# Mutating a nanobody against a DUF211 protein

The target is a DUF211 domain-containing protein from Thermoprotei, and the sequence here may be just one domain of it. The binder is a 112-residue nanobody.

Target sequence: MIKRLVLDVLIPIKGPSIVDIAENLSRVKGVNAVNITVKEVDVETQNIIVVIEGENIDFGETRVLIEELGGVIHSVDQVVAGKKIVEVPREIYEEL

Starting binder: EVQLVESGGGLVQAGGSLRLSCVASGIGAKIYYLAWYRQPPGNERDWVATIVRGYEIYADSVKGRFTVSRDNAKNTLYLQMNSLEPEDTATYYCWDYRRLIWGQGTLVTVSS

In silico complex, binder last:
Amino acid sequence: MIKRLVLDVLIPIKGPSIVDIAENLSRVKGVNAVNITVKEVDVETQNIIVVIEGENIDFGETRVLIEELGGVIHSVDQVVAGKKIVEVPREIYEEL
Amino acid sequence: EVQLVESGGGLVQAGGSLRLSCVASGIGAKIYYLAWYRQPPGNERDWVATIVRGYEIYADSVKGRFTVSRDNAKNTLYLQMNSLEPEDTATYYCWDYRRLIWGQGTLVTVSS
Repeated sequence: MIKRLVLDVLIPIKGPSIVDIAENLSRVKGVNAVNITVKEVDVETQNIIVVIEGENIDFGETRVLIEELGGVIHSVDQVVAGKKIVEVPREIYEEL
Repeated sequence: EVQLVESGGGLVQAGGSLRLSCVASGIGAKIYYLAWYRQPPGNERDWVATIVRGYEIYADSVKGRFTVSRDNAKNTLYLQMNSLEPEDTATYYCWDYRRLIWGQGTLVTVSS
């Protein structure tokens, strides 16, 4: 059961906005919350970090919806699965 | 092979209306992940509208004038264009995000 996805996504400048993307992702079954943060902006594209939290999130449906909105998933940076969320301990994070 | 075919373009006076269609053809063809784009003469292709899960998303320049819709039974994507302006003159394309293919386009000319 997936509870969190952290995705590195490229979207075109000409297309649905991060507001449109966040609103549509929040409607996916199992999704409770969406956070989108812009990491970098180029002439034709934006690199965004998409954080999705919820219960039993469907990664396939999430990927398909991002693609329908014109995005491309560059990488899956974090997945949290199971009965509860386990965070990266501060000691491990600080070594990174 | 799947091909996207746009139709419904033509010459119309400012203030008029047109309805564009995009049909997917080929073996096993269904419309997936389609959006409308347009390319004004001598300019780059611009995004117009996307329909996702029954939700419609529009470029600011067309909000309130254009309506995108889908008929899954007919395997067709529509663009209803109202209150047309000369700046809407362009070749209109449908785009399949899953297959990464464009249609051949349909020309819309809006005269003043």

The site combines two helices with neighbouring loops. One target helix carries Asp20 and Arg27; the acidic one runs through Glu61, Glu67 and Glu68, with Gly70 just beyond; and a loop presents Lys14, Gly15 and Pro16. Numbering is sequential along each chain, with no antibody scheme, and every mutation is in the binder.

Nothing here is measured in a lab: structures and outcomes alike are computed. Each step is compared with the working design, the best so far.

## Step 1: p.Tyr32Asn, p.Tyr33Gly

Were the binder to carry p.Tyr32Asn and p.Tyr33Gly, how would it fare against the target?

Result: Likely far better than the starting design, by prediction.

In CDR1, Tyr33 rests against the target's Val64 and Glu68, while Tyr32 has no stable partner. Their replacements only graze Glu68. However, the binder's framework residues Tyr37, Arg45 and Trp47 now engage the target's Lys14, the first two through hydrogen bonds. Shedding bulk may let the nanobody settle onto that loop. Both mutations enter the working design.

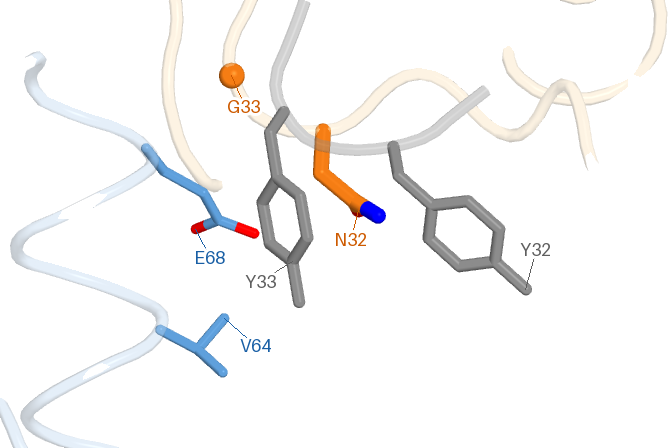
p.Tyr32Asn and p.Tyr33Gly with target Val64 and Glu68, showing old side chains in gray, new ones in orange and target residues in blue. Here and below, any dashes link polar atoms that lie close in one sampled model; the text follows the consensus of the predictions, so the two can differ.

## Step 2: p.Thr50Ile, p.Tyr97Met, p.Arg98Ser

What's the verdict on p.Thr50Ile, p.Tyr97Met and p.Arg98Ser?

Result: Unfavourable, with much weaker predicted binding.

CDR2's Thr50 sits against the target's Pro16, whereas isoleucine only brushes Pro16 and Glu68. In CDR3, Met97 keeps the tyrosine's contacts with target Leu69 and Gly70 but loses Glu68. Ser98 still touches target Glu67 but cannot form arginine's salt bridge. Any of these losses could contribute, and the mutations are dropped.

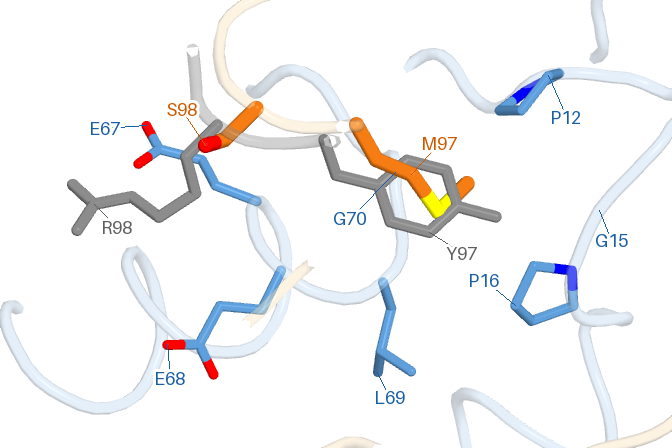
p.Tyr97Met and p.Arg98Ser with target Pro16 and Glu67 through Gly70.

## Step 3: p.Arg53Leu, p.Tyr55Arg, p.Tyr97Asn

What verdict would you give p.Arg53Leu, p.Tyr55Arg and p.Tyr97Asn?

Result: Unfavourable; predicted binding goes down sharply.

CDR2's Arg53 forms salt bridges with the target's Glu61 and Glu68; leucine retains only the packing against Leu65. Arg55 puts a positive charge beside the target's Arg27, where tyrosine was neutral. Asn97 gains a hydrogen bond to the backbone of target Glu68, but the framework's hold on Lys14 loosens. Poorer charge matching is a plausible cause, and none of the three is kept.

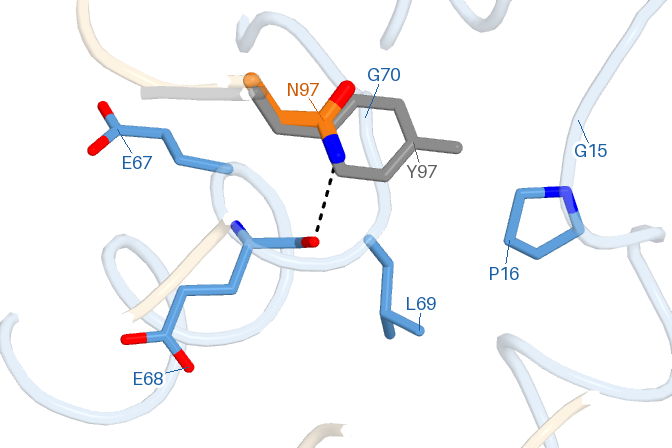
p.Tyr97Asn with target Gly15, Pro16 and Glu67 through Gly70.

## Step 4: p.Tyr55Gly, p.Glu56Thr, p.Arg98Lys

Do p.Tyr55Gly, p.Glu56Thr and p.Arg98Lys leave the binder's affinity intact?

Result: No, predicted affinity actually increases.

None of the new residues holds a lasting contact. Gly55 gives up the target's Arg27, and position 56 has no partner before or after. Lys98 loses the salt bridge to target Glu67, but also escapes the like charge of target Arg63. Meanwhile the binder's Val52 reaches target Leu65, and Arg53's backbone hydrogen-bonds to Glu68. CDR2 may simply seat better. All three are carried forward.

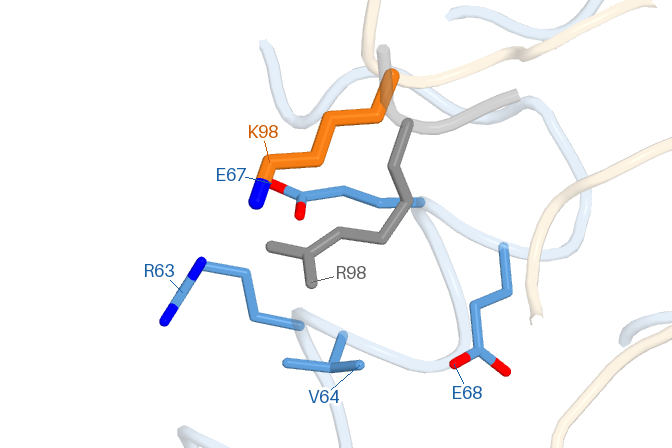
p.Arg98Lys with target Arg63, Val64, Glu67 and Glu68.

## Step 5: p.Thr50His, p.Val52Ile, p.Arg53Ile

If p.Thr50His, p.Val52Ile and p.Arg53Ile were made, would you expect a stronger or weaker binder?

Result: Much weaker, as modelled.

In the working design, Thr50 meets the target's Pro16, Val52 nestles against Leu65, Glu68 and Leu69, and Arg53 pairs with Glu68. The variant has no reliable placement, so its contacts are unknown. Added bulk at two positions and lost charge at the third could each matter. The working design stands.

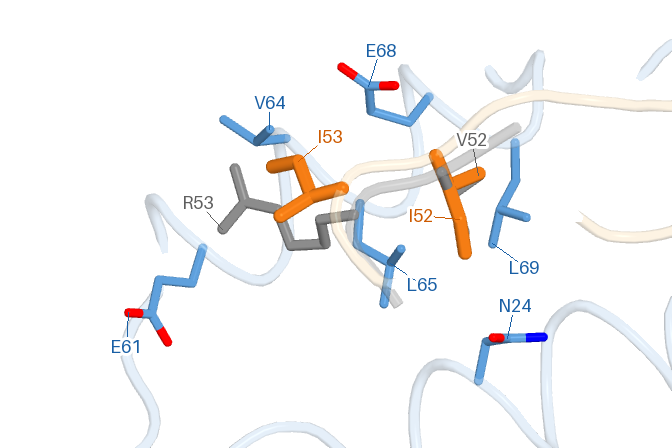
p.Val52Ile and p.Arg53Ile with target Glu61, Leu65, Glu68 and Leu69.

## Step 6: p.Gly33Ser, p.Val52Thr, p.Arg99Asn

Were the binder to carry p.Gly33Ser, p.Val52Thr and p.Arg99Asn, how would it fare?

Result: Far worse than the working design, the prediction says.

Gly33 skims the target's Glu68, and CDR3's Arg99 has no regular partner. Threonine matches Val52 in shape but brings a hydroxyl to a spot beside two target leucines, which may be costly. No trustworthy pose emerges to test that idea, and the set is discarded.

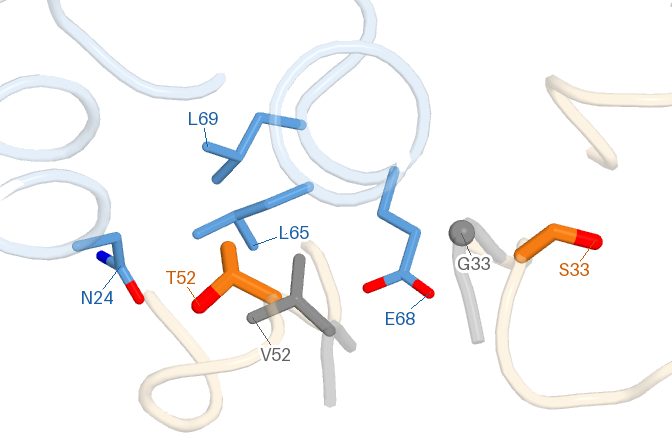
p.Val52Thr and p.Gly33Ser, laid onto the earlier design's pose, with target Asn24, Leu65, Glu68 and Leu69.

## Step 7: p.Asn32Asp, p.Gly33Val, p.Ile57Asn

What's the verdict on p.Asn32Asp, p.Gly33Val and p.Ile57Asn?

Result: Unfavourable, with a large predicted loss of binding.

Asn32 now lies against the target's Glu68, so aspartate could bring two negative charges together, with valine adding bulk next door. Asparagine also replaces CDR2's nonpolar Ile57, which covers target Pro16 and Asp20. The variant's position is too uncertain to separate these possibilities, and nothing is kept.

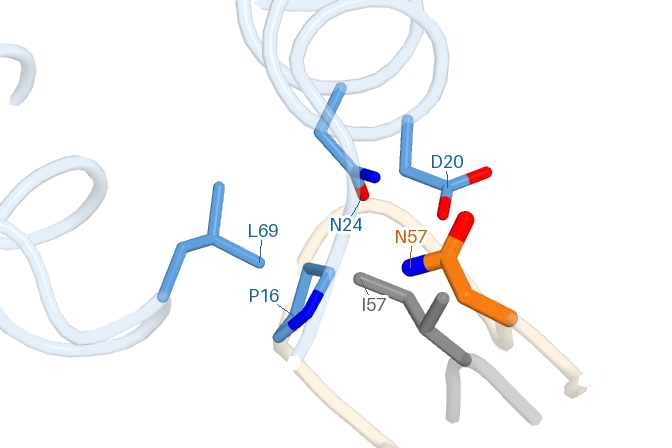
p.Ile57Asn with target Pro16, Asp20, Asn24 and Leu69.

## Step 8: p.Gly33Ser, p.Thr50Trp, p.Arg53Asn

What verdict would you give p.Gly33Ser, p.Thr50Trp and p.Arg53Asn?

Result: Unfavourable; computed binding falls steeply.

Tryptophan is far larger than the threonine facing the target's Pro16, and asparagine cannot reproduce Arg53's salt bridge to target Glu68. Crowding and lost charge are reasonable suspects, as is the serine, although no dependable complex is available to inspect. All three are dropped.

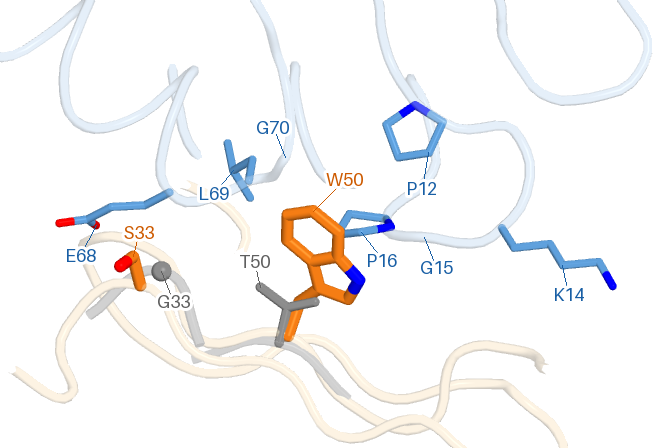
p.Thr50Trp and p.Gly33Ser, laid onto the earlier design's pose, with target Lys14, Pro16, Glu68 and Leu69.

## Step 9: p.Gly33Ser, p.Val52Leu

Do p.Gly33Ser and p.Val52Leu leave affinity intact?

Result: No, predicted affinity drops a long way.

Both original residues lie by the target's Glu68, and both grow. Leucine preserves Val52's hydrophobic character, so if that position is responsible, shape is the likelier problem. With no settled pose, this remains an inference. The pair is set aside.

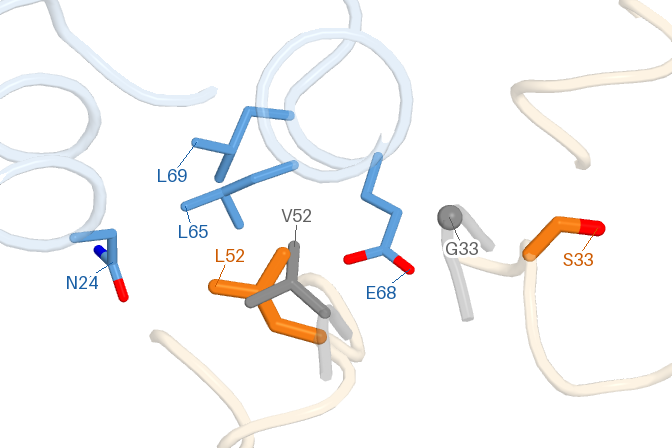
p.Val52Leu and p.Gly33Ser with target Asn24, Leu65, Glu68 and Leu69.

## Step 10: p.Asn32Lys, p.Val52Arg, p.Arg53Asn

If p.Asn32Lys, p.Val52Arg and p.Arg53Asn were made, would the binder be stronger or weaker?

Result: Much weaker, according to the prediction.

All three original residues touch the target's Glu68, which might seem to welcome positive charge. Yet arginine at 52 puts a long, charged side chain where valine meets leucines, and the existing salt bridge from 53 is removed. Charge probably needs the right placement, though the variant cannot be docked with confidence. None is retained.

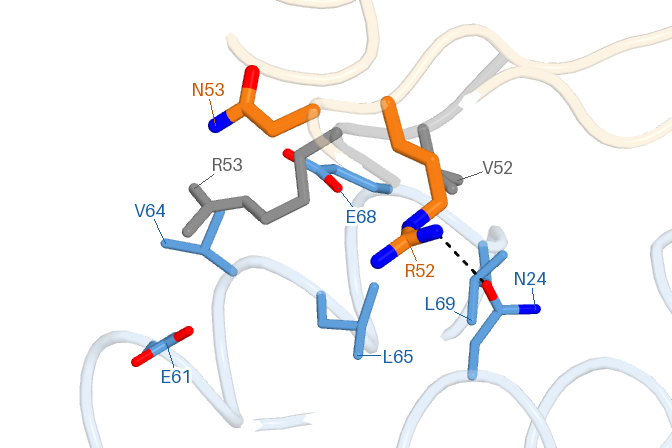
p.Val52Arg and p.Arg53Asn with target Glu61, Leu65, Glu68 and Leu69.

## Step 11: p.Gly33Pro, p.Ile57Leu, p.Tyr97Gly

Were the binder to carry p.Gly33Pro, p.Ile57Leu and p.Tyr97Gly, how would it compare?

Result: Predicted to be far worse than the working design.

Proline restricts the backbone where glycine allows freedom. Leucine reshapes the side chain facing target Pro16 and Asp20, and Gly97 removes the ring that lies on target Leu69 and Gly70. No credible pose shows which matters most, and the working design is unchanged.

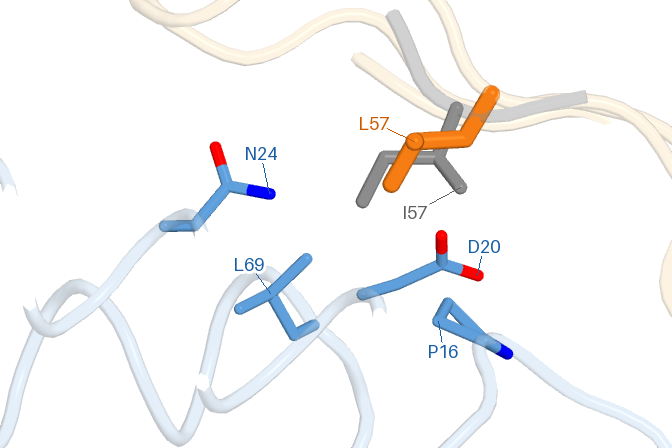
p.Ile57Leu with target Pro16, Asp20, Asn24 and Leu69.

## Step 12: p.Gly33Ser, p.Thr56Ala

What's the verdict on p.Gly33Ser and p.Thr56Ala?

Result: Unfavourable, with modelled binding far weaker.

Thr56 has no steady partner and Gly33 only grazes the target's Glu68, yet the variant loses any reliable pose. The contacts do not explain this. Suspicion falls on the recurring serine, although the alanine could alter CDR2's shape. Neither is kept.

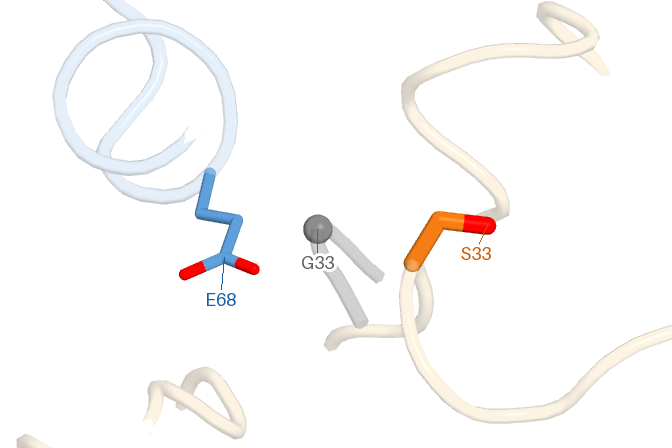
p.Gly33Ser with target Glu68.

## Step 13: p.Gly33Ser, p.Gly55Tyr, p.Arg99Asn

What verdict would you give p.Gly33Ser, p.Gly55Tyr and p.Arg99Asn?

Result: Unfavourable; predicted binding goes down heavily.

Ser33 hydrogen-bonds to the target's Glu68, Tyr55 regains target Arg27, and position 99 stays out of contact. But the binder's Asn32 leaves Glu68, and Tyr37 loses both its packing and its hydrogen bond with target Lys14. Local gains may come at the price of the overall fit. The set is dropped.

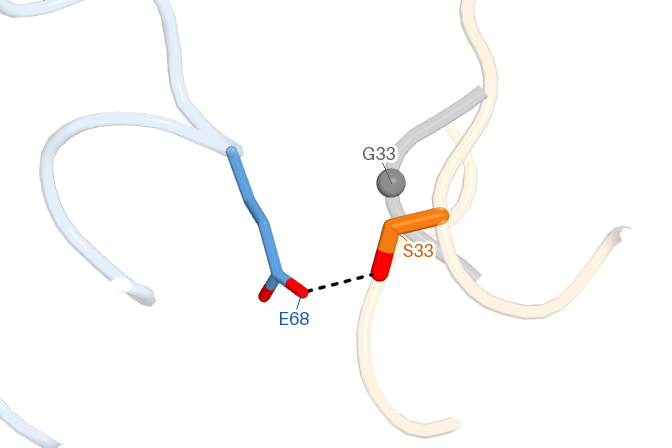
p.Gly33Ser with target Glu68, the old binder laid onto the new pose.

## Step 14: p.Gly54Val, p.Ile57Ala, p.Tyr97Asn

Do p.Gly54Val, p.Ile57Ala and p.Tyr97Asn leave affinity intact?

Result: No, affinity is predicted to rise.

Where Gly54 has no stable contact, valine packs against the target's Asn24, Arg27 and Leu65, spanning both helices. Ala57 still meets target Pro16 and Asp20. Asn97 gives up Leu69 but hydrogen-bonds to the backbone of Glu68. These gains appear to outweigh the packing lost by the binder's Tyr37 and Thr50. Asn97 also features in the losing step 3, so its value may depend on its company. All three join the working design.

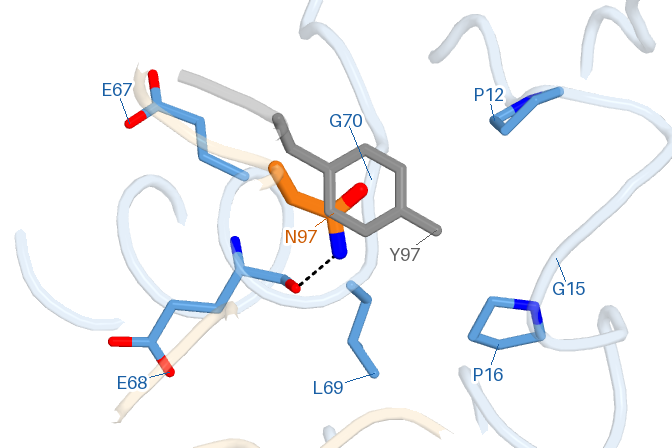
p.Tyr97Asn with target Pro16 and Glu67 through Gly70.

## Step 15: p.Val54Leu, p.Thr56Val, p.Asn97Phe

If p.Val54Leu, p.Thr56Val and p.Asn97Phe were made, would you expect a stronger or weaker binder?

Result: Much weaker, by prediction.

Leu54 keeps the target's Arg27 and reaches Val28, but loses Asn24 and Leu65. Val56 gives up threonine's faint touch on Asn24. Phe97 lies against target Pro16, Leu69 and Gly70, but its ring cannot replace asparagine's hydrogen bond. Extra hydrophobic surface seems a poor trade for those specific contacts, and the mutations are discarded.

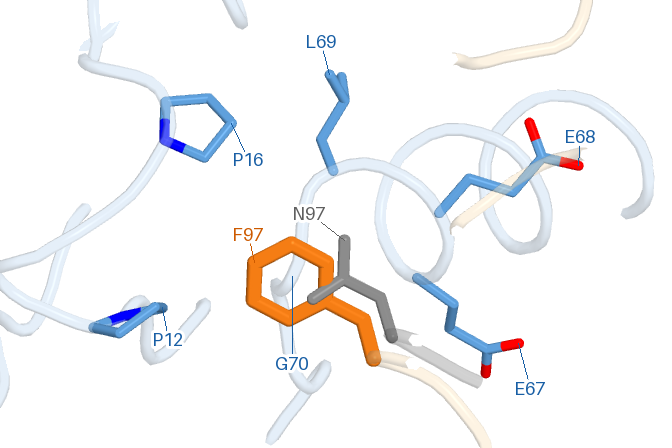
p.Asn97Phe with target Pro16 and Glu67 through Gly70.

## Step 16: p.Val52Pro, p.Val54Phe, p.Thr56Ala

Were the binder to carry p.Val52Pro, p.Val54Phe and p.Thr56Ala, how would it fare?

Result: Far worse than the working design, as computed.

Pro52 holds only the target's Leu69, losing Leu65 and Glu68. Phe54 trades target Asn24 for Val28, and Ala56 makes no lasting contact. The unmutated Asn97 also loses its hydrogen bond, suggesting that reshaping CDR2 disturbs CDR3's fit. None is carried forward.

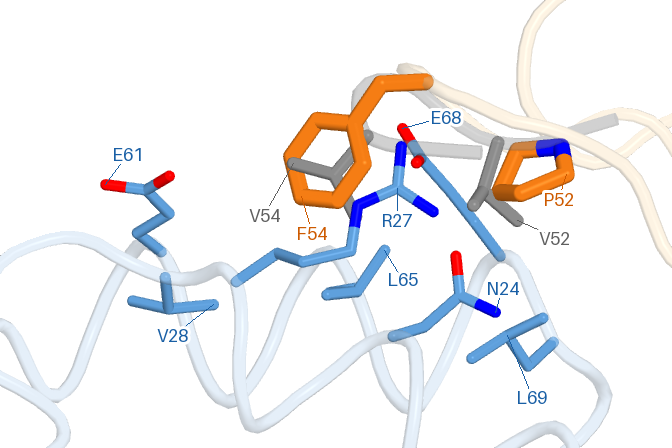
p.Val54Phe and p.Val52Pro with target Asn24, Arg27, Val28, Leu65, Glu68 and Leu69.

## Step 17: p.Val52Leu, p.Asn97Gln

What's the verdict on p.Val52Leu and p.Asn97Gln?

Result: Unfavourable, with much weaker predicted binding.

Each side chain gains one carbon. Leu52 keeps valine's contacts and adds target Asn24, but Gln97 loses the hydrogen bond and touches only Gly70. The binder's Asn32 also leaves target Glu68, while Tyr37's hydrogen bond and Trp47's packing with target Lys14 disappear. The longer side chains may shift the whole nanobody. Both are dropped.

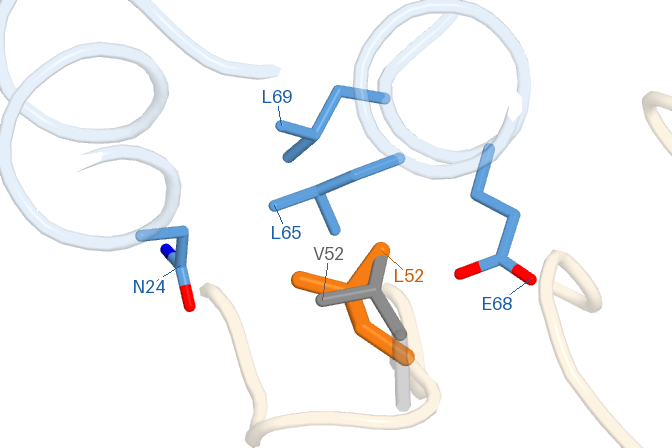
p.Val52Leu with target Asn24, Leu65, Glu68 and Leu69.

## What this target wants

The best design is that of step 14, which also carries the mutations of steps 1 and 4. Its modelled interface is confident, and it is predicted to bind far better than the start.

Final binder: EVQLVESGGGLVQAGGSLRLSCVASGIGAKINGLAWYRQPPGNERDWVATIVRVGTAYADSVKGRFTVSRDNAKNTLYLQMNSLEPEDTATYYCWDNKRLIWGQGTLVTVSS

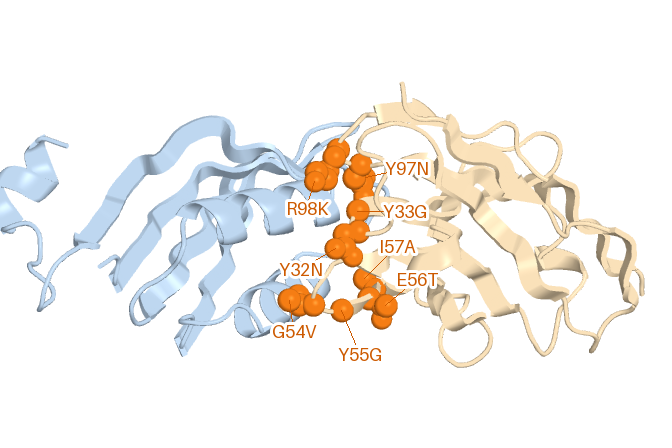
The final complex, with the target pale blue, the binder pale orange and side chains that differ from the start as orange spheres.

Because mutations always come in groups, no single one is proven responsible. The predictions favour a framework that holds the target's Lys14 loop: Glu44 and Asp46 supply salt bridges, Tyr37 and Arg45 hydrogen bonds, and Trp47 packing that extends to Pro16.

In CDR2 they favour compact hydrophobic residues, with Val52 against the target's Leu65 and Leu69, Val54 between the helices, and Ala57 over Pro16 and Asp20. Arg53 provides positive charge for the acidic helix, finally pairing with Glu61. Short amides at binder positions 32 and 97 suit the target's Glu68, and glycines at 33 and 55 appear to leave useful room.

The predictions argue against giving Gly33 a side chain, enlarging Thr50 or Val54, replacing Val52 or removing Arg53's charge: every variant that does so fares far worse. They also caution against added positive charge beside the target's Arg27, and against new contacts that come at the cost of the hold on Lys14's backbone.